# Substitutions in a minibinder against a BEN domain-containing protein

The target was a BEN domain-containing protein from Clupeocephala, possibly a single domain of it.

Target sequence: MEDSPLFSMISSQSESPRTGSHTSSEEDMVSLGNSLVQVPKCLYQRLIGRRMSLFTQELATLVFGRETLAKATLTGKGKKGELKEQLEPEKTNAIIDAVRERFPNTEVAEIRALLRRKCNNESYKASSNSSQS

Starting minibinder, 94 residues: NLFLSEKEIYRILLIELMELVVKKSKKMYKFMEKVVKKKDQELIYEFMDDIYFDLQHNYGVSESFINIFQEEFNYKELYLIIKEVYERLKKENQ

The two are predicted to dock like this:
């Protein structure tokens, strides 16, 4: 088992330096909490110095992508109860756990509020720009 | 020499901005009334979601300021802000 850089993805180790390992696709990934949810390490590390609110919202962007955030909500219900896609609870929980690891005094309800606001803003941007969706 | 902390300045600003939003919408006023009455953490954050959305997209408040408001005030402090705006508007409505 080699803990050289790319261990988490390729850890079969032996014949490891297989093909393409030198390129930007040598994806070091970080798992969020004890979950199976992974994000690129380089992007995750850019978040480490951010305030809790930015860390949470940008992490949600990495996990879900802007398209999913624009069409989904935490509960599957919109502002006044219209039906919408629900963010996958496993991914939401992974984000909550990751935020609380770094900011232990943050309440779950506060994290959920940040995720709701991120969804609302992405939904607004998608309908305003309309270039695609 | 008067010294207001940054948090006190943000509180005053959020009160004034929230009043602007709610004053123009009977729907928001009714939502605010429900929040004040129930004092429920989830309702407080849902109400604030609507306030922040309107401030950002209809009043041009930057995302940076919205993030500041969200970081500076926990739900208990937001409740007091909401209640203060509600009492102002209730007094105006007679």
């Amino acid at each position: 088992m080699e803990d050289s850089p790319l261990f988490s993805m390729i850890s079969s180790q032996s014949e490891s330096p297989r093909t393409g390992s030198h390129t930007s696709s040598e994806e070091d990934m970080v798992s969020l909490g004890n979950s199976l949810v992974q994000v690129p390490k380089c992007l995750y590390q850019r978040l480490i110095g951010r305030r809790m609110s930015l860390f949470t919202q940008e992490l949600a962007t990495l996990v879900f992508g802007r398209e999913t955030l624009a069409k989904a909500t935490l509960t599957g219900k919109g502002k006044k109860g219209e039906l919408k896609e629900q963010l996958e609870p496993e991914k939401t929980n992974a984000i909550i756990d990751a935020v609380r690891e770094r900011f232990p005094n943050t309440e779950v309800a506060e994290i959920r509020a940040l995720l709701r606001r991120k969804c609302n803003n992405e939904s607004y941007k998608a309908s305003s720009n309309s270039s695609q969706s | 020499n008067l010294f207001l902390s940054e948090k006190e300045i943000y509180r005053i600003l959020l009160i004034e901005l929230m009043e602007l939003v709610v004053k123009k919408s009977k729907k928001m006023y009714k939502f605010m009334e429900k929040v004040v009455k129930k004092k429920d953490q989830e309702l407080i954050y849902e109400f604030m979601d609507d306030i922040y959305f309107d401030l950002q997209h209809n009043y041009g408040v930057s995302e940076s300021f919205i993030n500041i408001f969200q970081e500076e005030f926990n739900y208990k402090e937001l409740y007091l802000i909401i209640k203060e705006v509600y009492e102002r508007l209730k007094k105006e409505n007679q």

Every structure described here, and every gain, loss or lack of change in binding, was computed rather than measured.

## Binder helix 4 and the surface around target R117

Mutant 1 carried S64D and was predicted to engage the target about as tightly as the starting design did. Position 64 lay in binder helix 4, and neither serine nor aspartate made a lasting contact with the target there. Binder F53 gained a contact with target N120, with no evident benefit. The starting design remained the parent sequence.

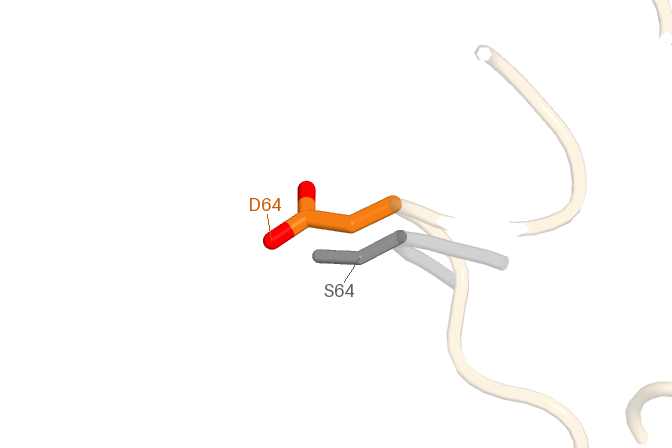
Close-up of S64D, with the old side chain in gray and the new one in orange; target residues, blue in the close-ups, are too distant to appear here. In every panel, a dashed line is a polar contact in that particular model; the text counts only contacts that most of the models share.

Mutant 2 carried Q70M, and the predicted effect was stronger binding. In helix 4, the glutamine had rested against target L114 and hydrogen-bonded to target R117. Methionine lay across target A113, L114 and R117, which suggested that a flexible nonpolar chain suited the patch formed by alanine, leucine and the aliphatic stem of arginine. Target R117 also changed polar partners, losing its hydrogen bond with binder N67 and gaining one with binder Q56. Q70M entered the parent sequence.

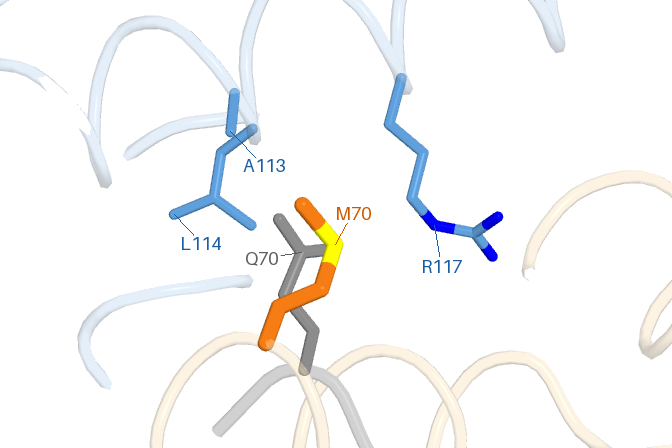
Q70M with target A113, L114 and R117.

When E63K was made in mutant 3, predicted binding fell sharply. The helix 4 glutamate had only grazed target Q57, R117 and N121, yet with lysine the binder could not be placed reliably on the target. Reversing the charge near target R117 may have introduced repulsion, although there was no dependable structure to confirm this. The substitution was dropped.

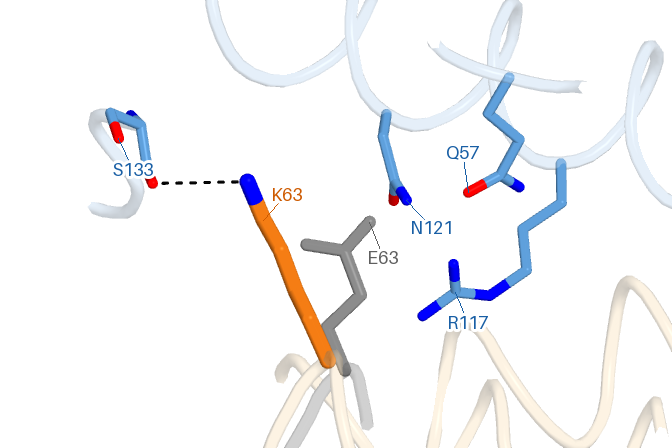
E63K with target Q57, R117, N121 and S133.

## The two ends of binder helix 3

For Q41E, in mutant 4, the prediction was binding much like that of the parent sequence. The glutamine had brushed target A109. Glutamate sat more fully against that alanine but brought its negative charge close to target E107. Elsewhere, binder E42 gained a salt bridge with target R116, and binder Y45 and F53 met target E110 and N120, respectively. The added contacts and the repulsion may have offset each other, and Q41 was retained.

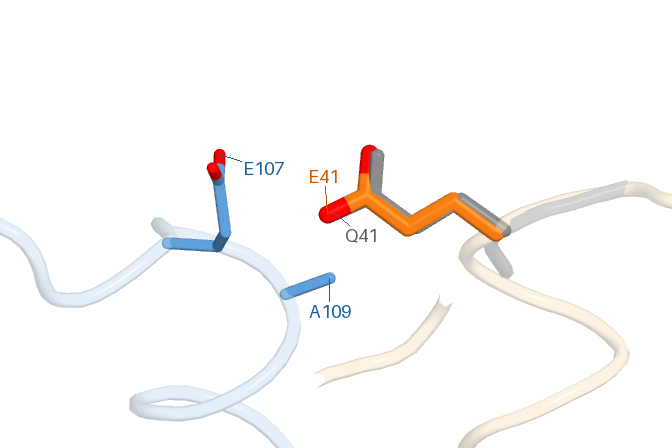
Q41E with target E107 and A109, the old binder laid onto the new pose.

Mutant 5, bearing H57Q, was predicted to engage the target far less tightly than the parent sequence did. The histidine had hydrogen-bonded to target N121 and leaned against target Y124, whereas the mutant had no trustworthy binding arrangement. Glutamine can also form hydrogen bonds but lacks a flat aromatic ring, so the fit of that ring against the tyrosine was plausibly what mattered. H57 stayed.

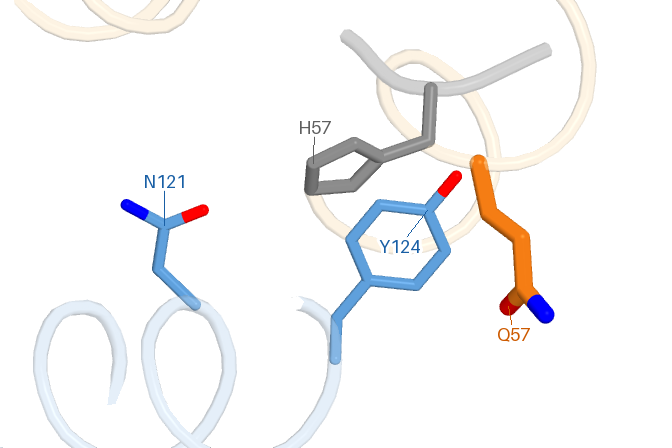
H57Q with target N121 and Y124.

## Binder helices 3 and 4 across the target helices

Mutant 6 revisited S64D, now alongside M70, and the computed effect was stronger binding. As before, neither the old nor the new residue held a contact with the target, so the contacts did not explain the gain. The same substitution had been neutral in the starting design, a hint that an outcome could depend on the rest of the sequence. S64D was carried forward with Q70M.

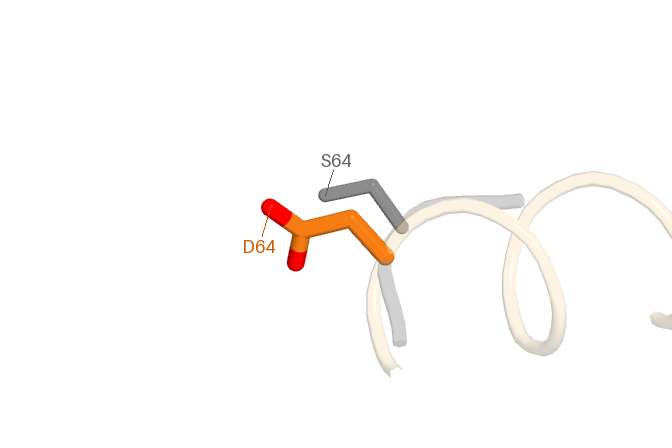
S64D, with no target residue near enough to be drawn.

With I66L made in mutant 7, predicted binding went down steeply. The helix 4 isoleucine had lain against target R117, which leucine scarcely reached. Binder Y52 gained a contact with that arginine, while binder E71 lost its contact with target M52. Isoleucine and leucine are equal in size but branch at different carbons, so this site appeared to require a particular shape as well as nonpolar character. I66 was kept.

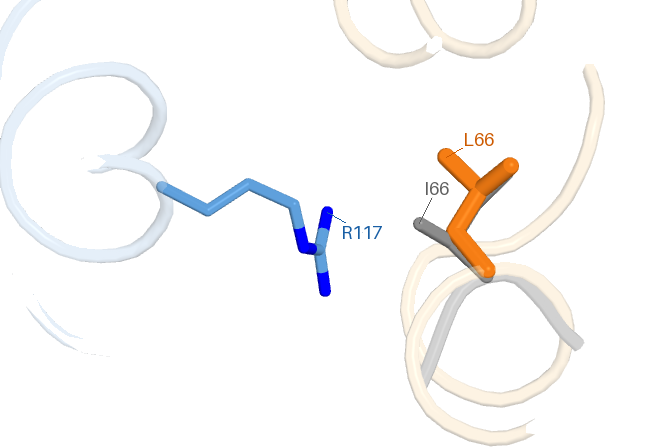
I66L with target R117.

For Y45E and Y52E, made together in helix 3 of mutant 8, the prediction was much looser binding. Binder Y45 had covered target A109 and A113, and binder Y52 had lightly touched target R117. With both replaced, no reliable complex emerged. Exchanging an aromatic ring for a carboxylate over the small nonpolar alanines was a plausible cause, but neither substitution was tested alone. Both were discarded.

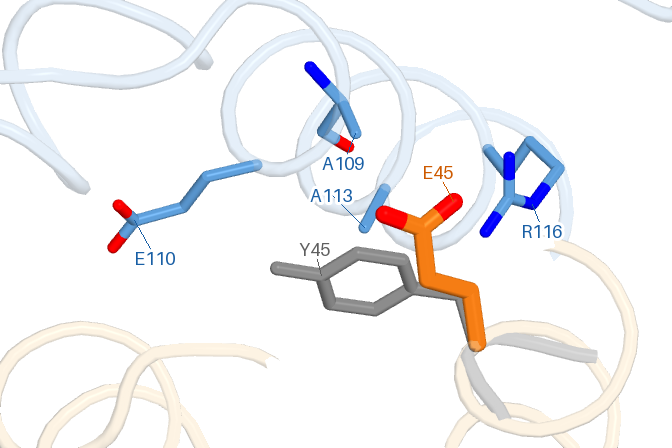
Y45E with target A109, E110, A113 and R116, the mutant laid onto the earlier design's pose.

Mutant 9, bearing E71D, was predicted to engage the target far more tightly than the parent sequence did. The helix 4 glutamate had lain against target R51, M52 and S53, forming a salt bridge with the arginine and hydrogen bonds to the serine's side chain and backbone. Aspartate kept all of this except the contact with target M52. Elsewhere, binder Y45 reached target E110 and binder Y75 reached target E107, while binder H57 lost its hydrogen bond to target N121.

Being one methylene shorter, aspartate may have held the same polar network with less flexibility to give up, or allowed the neighboring binder surface to settle closer. E71D joined Q70M and S64D in the parent sequence.

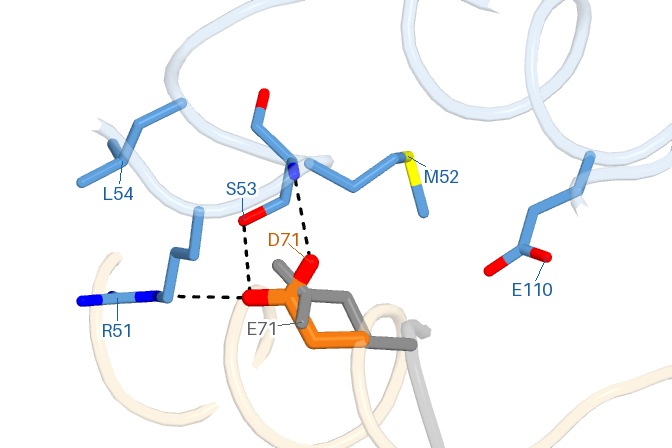
E71D with target R51, M52, S53, L54 and E110.

Mutant 10 combined F53W in helix 3 with I66E in helix 4, and the expected effect was weaker binding. At binder position 53, tryptophan only skimmed target K79 and R117, as phenylalanine had. At position 66, glutamate replaced the nonpolar contact with target R117 by a salt bridge and added a hydrogen bond to target N121. Binder Y52 met target R117, binder E63 paired with target K125, and binder Q56 lost its hydrogen bond to target R117 while gaining contact with target Y124.

The new interactions apparently did not repay what binder I66 and Q56 had provided, though the loss could not be assigned to either substitution alone. Neither was kept.

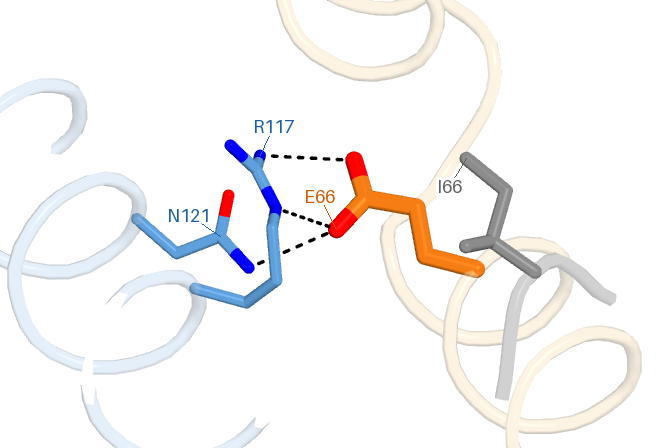
I66E with target R117 and N121.

## The binder's N-terminal region

When E6L was made in mutant 11, predicted binding stayed about level. Neither glutamate nor leucine at this helix 1 position kept in contact with the target, which probably explained why removing the charge mattered little. Binder Y52 gained contact with target R117 without shifting the outcome. The parent sequence was unchanged.

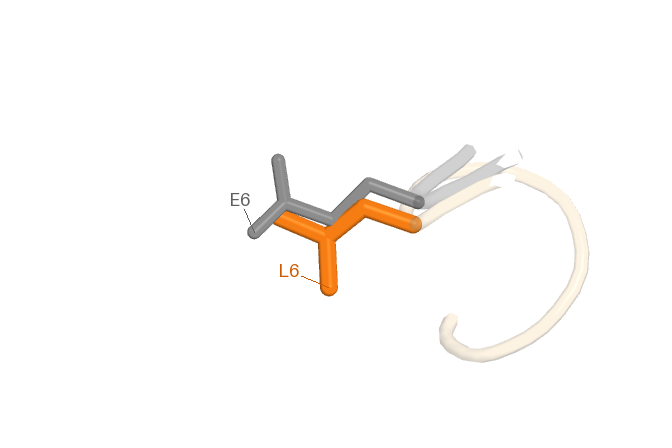
E6L, with no target residue close enough to appear.

For F3Y, in mutant 12, modelled binding was much like that of the parent sequence. This binder loop residue had no persistent target partner before or after the change, so the added hydroxyl seemed to offer the interface nothing. F3Y was not carried forward.

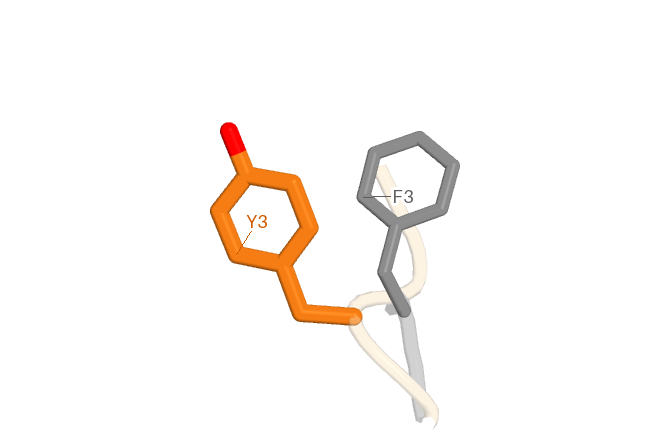
F3Y, with no target residue within drawing range.

## Binder helices 3 to 5 and the target from E107 to N121

Mutant 13, bearing D54P, was predicted to engage the target about as tightly as the parent sequence did. Position 54 lay in helix 3, but neither residue made a sustained target contact. Proline lacks a backbone amide hydrogen and usually strains a helix, so the neutral prediction was no assurance that the fold would be equally stable. D54 was retained.

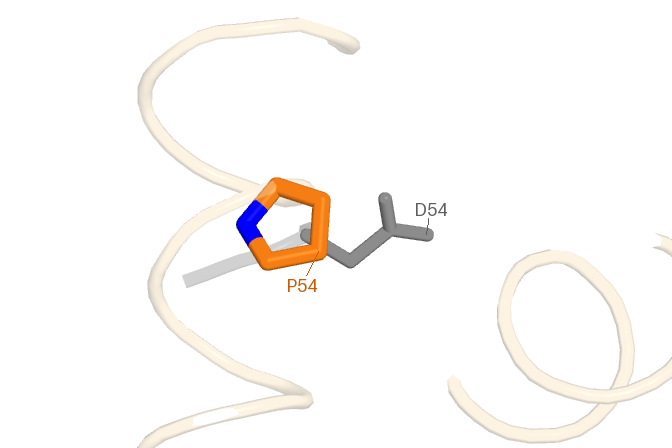
D54P, with no target residue near enough to be shown.

Mutant 14 carried Q56S, and the predicted effect was weaker binding. The helix 3 glutamine had hydrogen-bonded to target R117, while serine held no regular contact with the target and was probably too short to span the gap. A new salt bridge between binder E63 and target R117 did not make up the difference. The substitution was set aside.

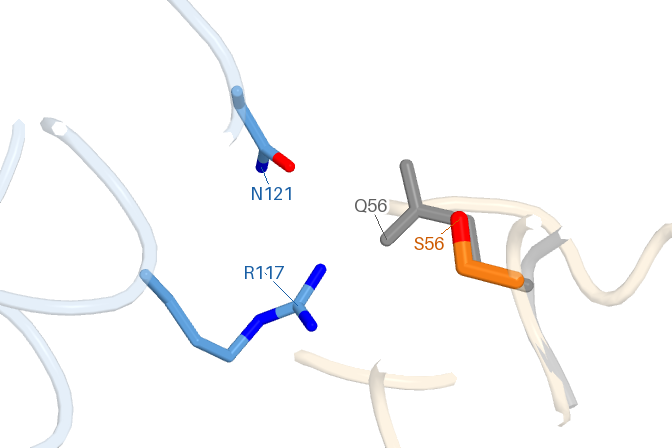
Q56S with target R117 and N121.

With F73K made in mutant 15, computed binding went down. In the loop between binder helices 4 and 5, phenylalanine and lysine each made only glancing contact with target E110, and the lysine formed no salt bridge with it. The direct contacts therefore explained little. Binder N67 did lose a hydrogen bond to target Q57, so removing the ring may have disturbed the seating of helix 4. F73 stayed.

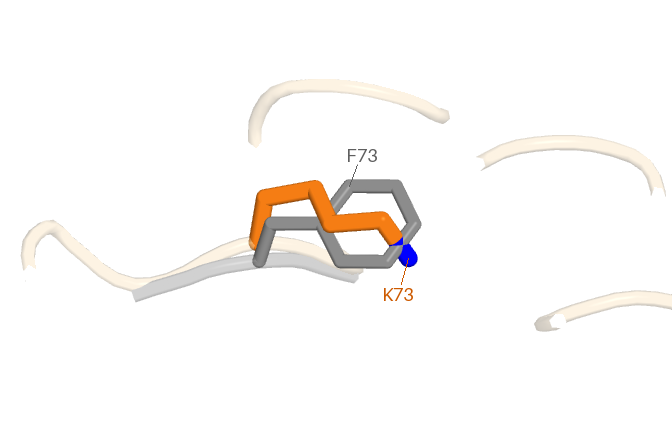
F73K, with no target residue close enough to be drawn.

For Q56L, in mutant 16, the prediction was much looser binding. Leucine could not reproduce the glutamine's hydrogen bond to target R117 and only brushed target N121. The arginine instead gained a contact with binder Y52 and a hydrogen bond with binder N67. Taken with Q56S, this suggested that position 56 needed both reach and a polar tip, since serine lacked the former and leucine the latter. Q56 was kept.

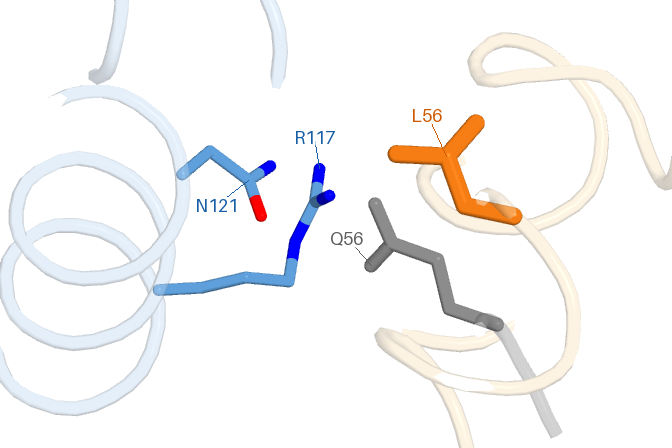
Q56L with target R117 and N121.

Mutant 17 bore I66L again, this time with D71 present, and was predicted to engage the target far less tightly than the parent sequence did. Once more, isoleucine's close contact with target R117 shrank to a marginal one. A large loss in both backgrounds strengthened the inference that the branching of isoleucine mattered here. The substitution was dropped.

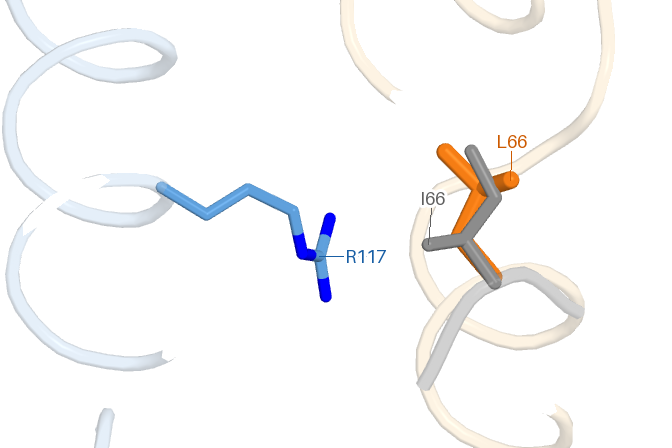
I66L beside target R117.

Mutant 18 combined Q41K in helix 3 with Y75S in helix 5, and the predicted effect was stronger binding. In the parent sequence, binder Q41 had hydrogen-bonded to target E107 and rested against target A109. Lysine lay against both and formed a salt bridge with the glutamate. Binder Y75 had simply leaned on target E107, whereas serine hydrogen-bonded to it through both backbone and side chain. Binder Y45 also gained a hydrogen bond to target E107, and binder E42 met target A109.

Surrounding this acidic loop residue with a positive charge and hydrogen-bond donors was a reasonable explanation, although the share of each substitution was unknown. Both were kept.

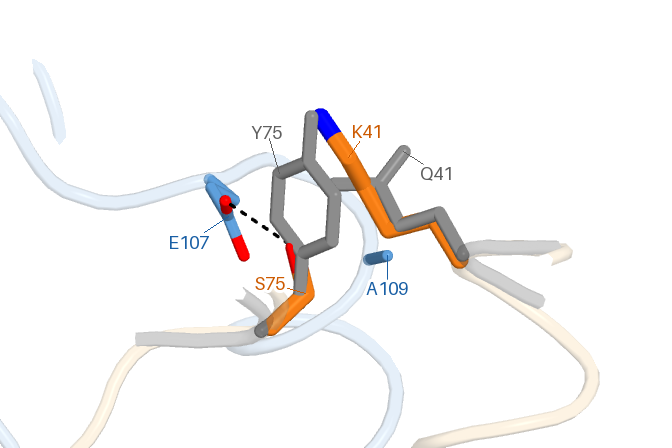
Q41K and Y75S with target E107 and A109.

## The whole interface

The best design overall was mutant 18, which carried Q41K, S64D, Q70M, E71D and Y75S. It was predicted to bind far more strongly than the starting design, and its interface was modelled with confidence.

Final sequence: NLFLSEKEIYRILLIELMELVVKKSKKMYKFMEKVVKKKDKELIYEFMDDIYFDLQHNYGVSEDFINIFMDEFNSKELYLIIKEVYERLKKENQ

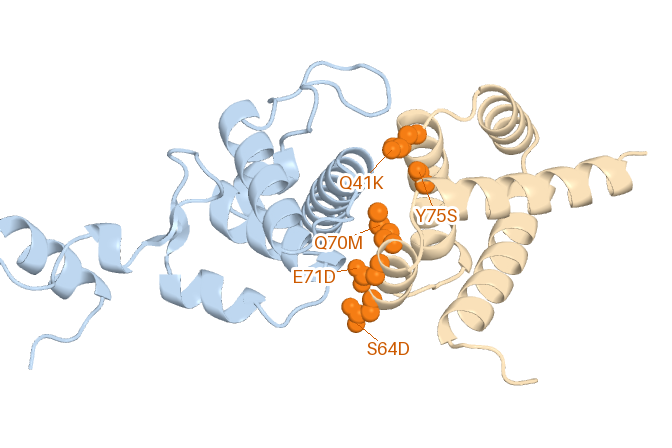
The whole final complex, with the target in pale blue, the binder in pale orange and the side chains that differ from the start as orange spheres.

At the center of the site, the predictions favored a binder that gave target R117 both nonpolar cover and a polar partner. That meant methionine at binder position 70, which also spanned target A113 and L114, isoleucine at 66, and the long, hydrogen-bonding glutamine at 56. Binder Y52 lay against the same arginine.

Around this center, they favored a short acidic side chain at binder position 71, facing target R51 and S53, which gave the clearest predicted gain from a single substitution. They also favored lysine at 41 together with serine at 75 around target E107, and histidine at 57 against target Y124. Binder Y45 covered target A109, E110 and A113, though it was only ever replaced together with Y52. Aspartate at 64 was favored once M70 was present, for no visible reason. In the final model, binder D49 and D50 formed salt bridges with target R116 and K79, respectively, and binder N67 hydrogen-bonded to target Q57, but those positions were never varied.

The predictions disfavored leucine at binder position 66, serine or leucine at 56, glutamine at 57, lysine at 63 or 73, and the pairs Y45E with Y52E and F53W with I66E. Substitutions at positions 3, 6 and 54, which had no lasting target contact, made little difference. Overall, predicted binding seemed to depend more on the length and shape of the interface side chains than on simply adding contacts or salt bridges.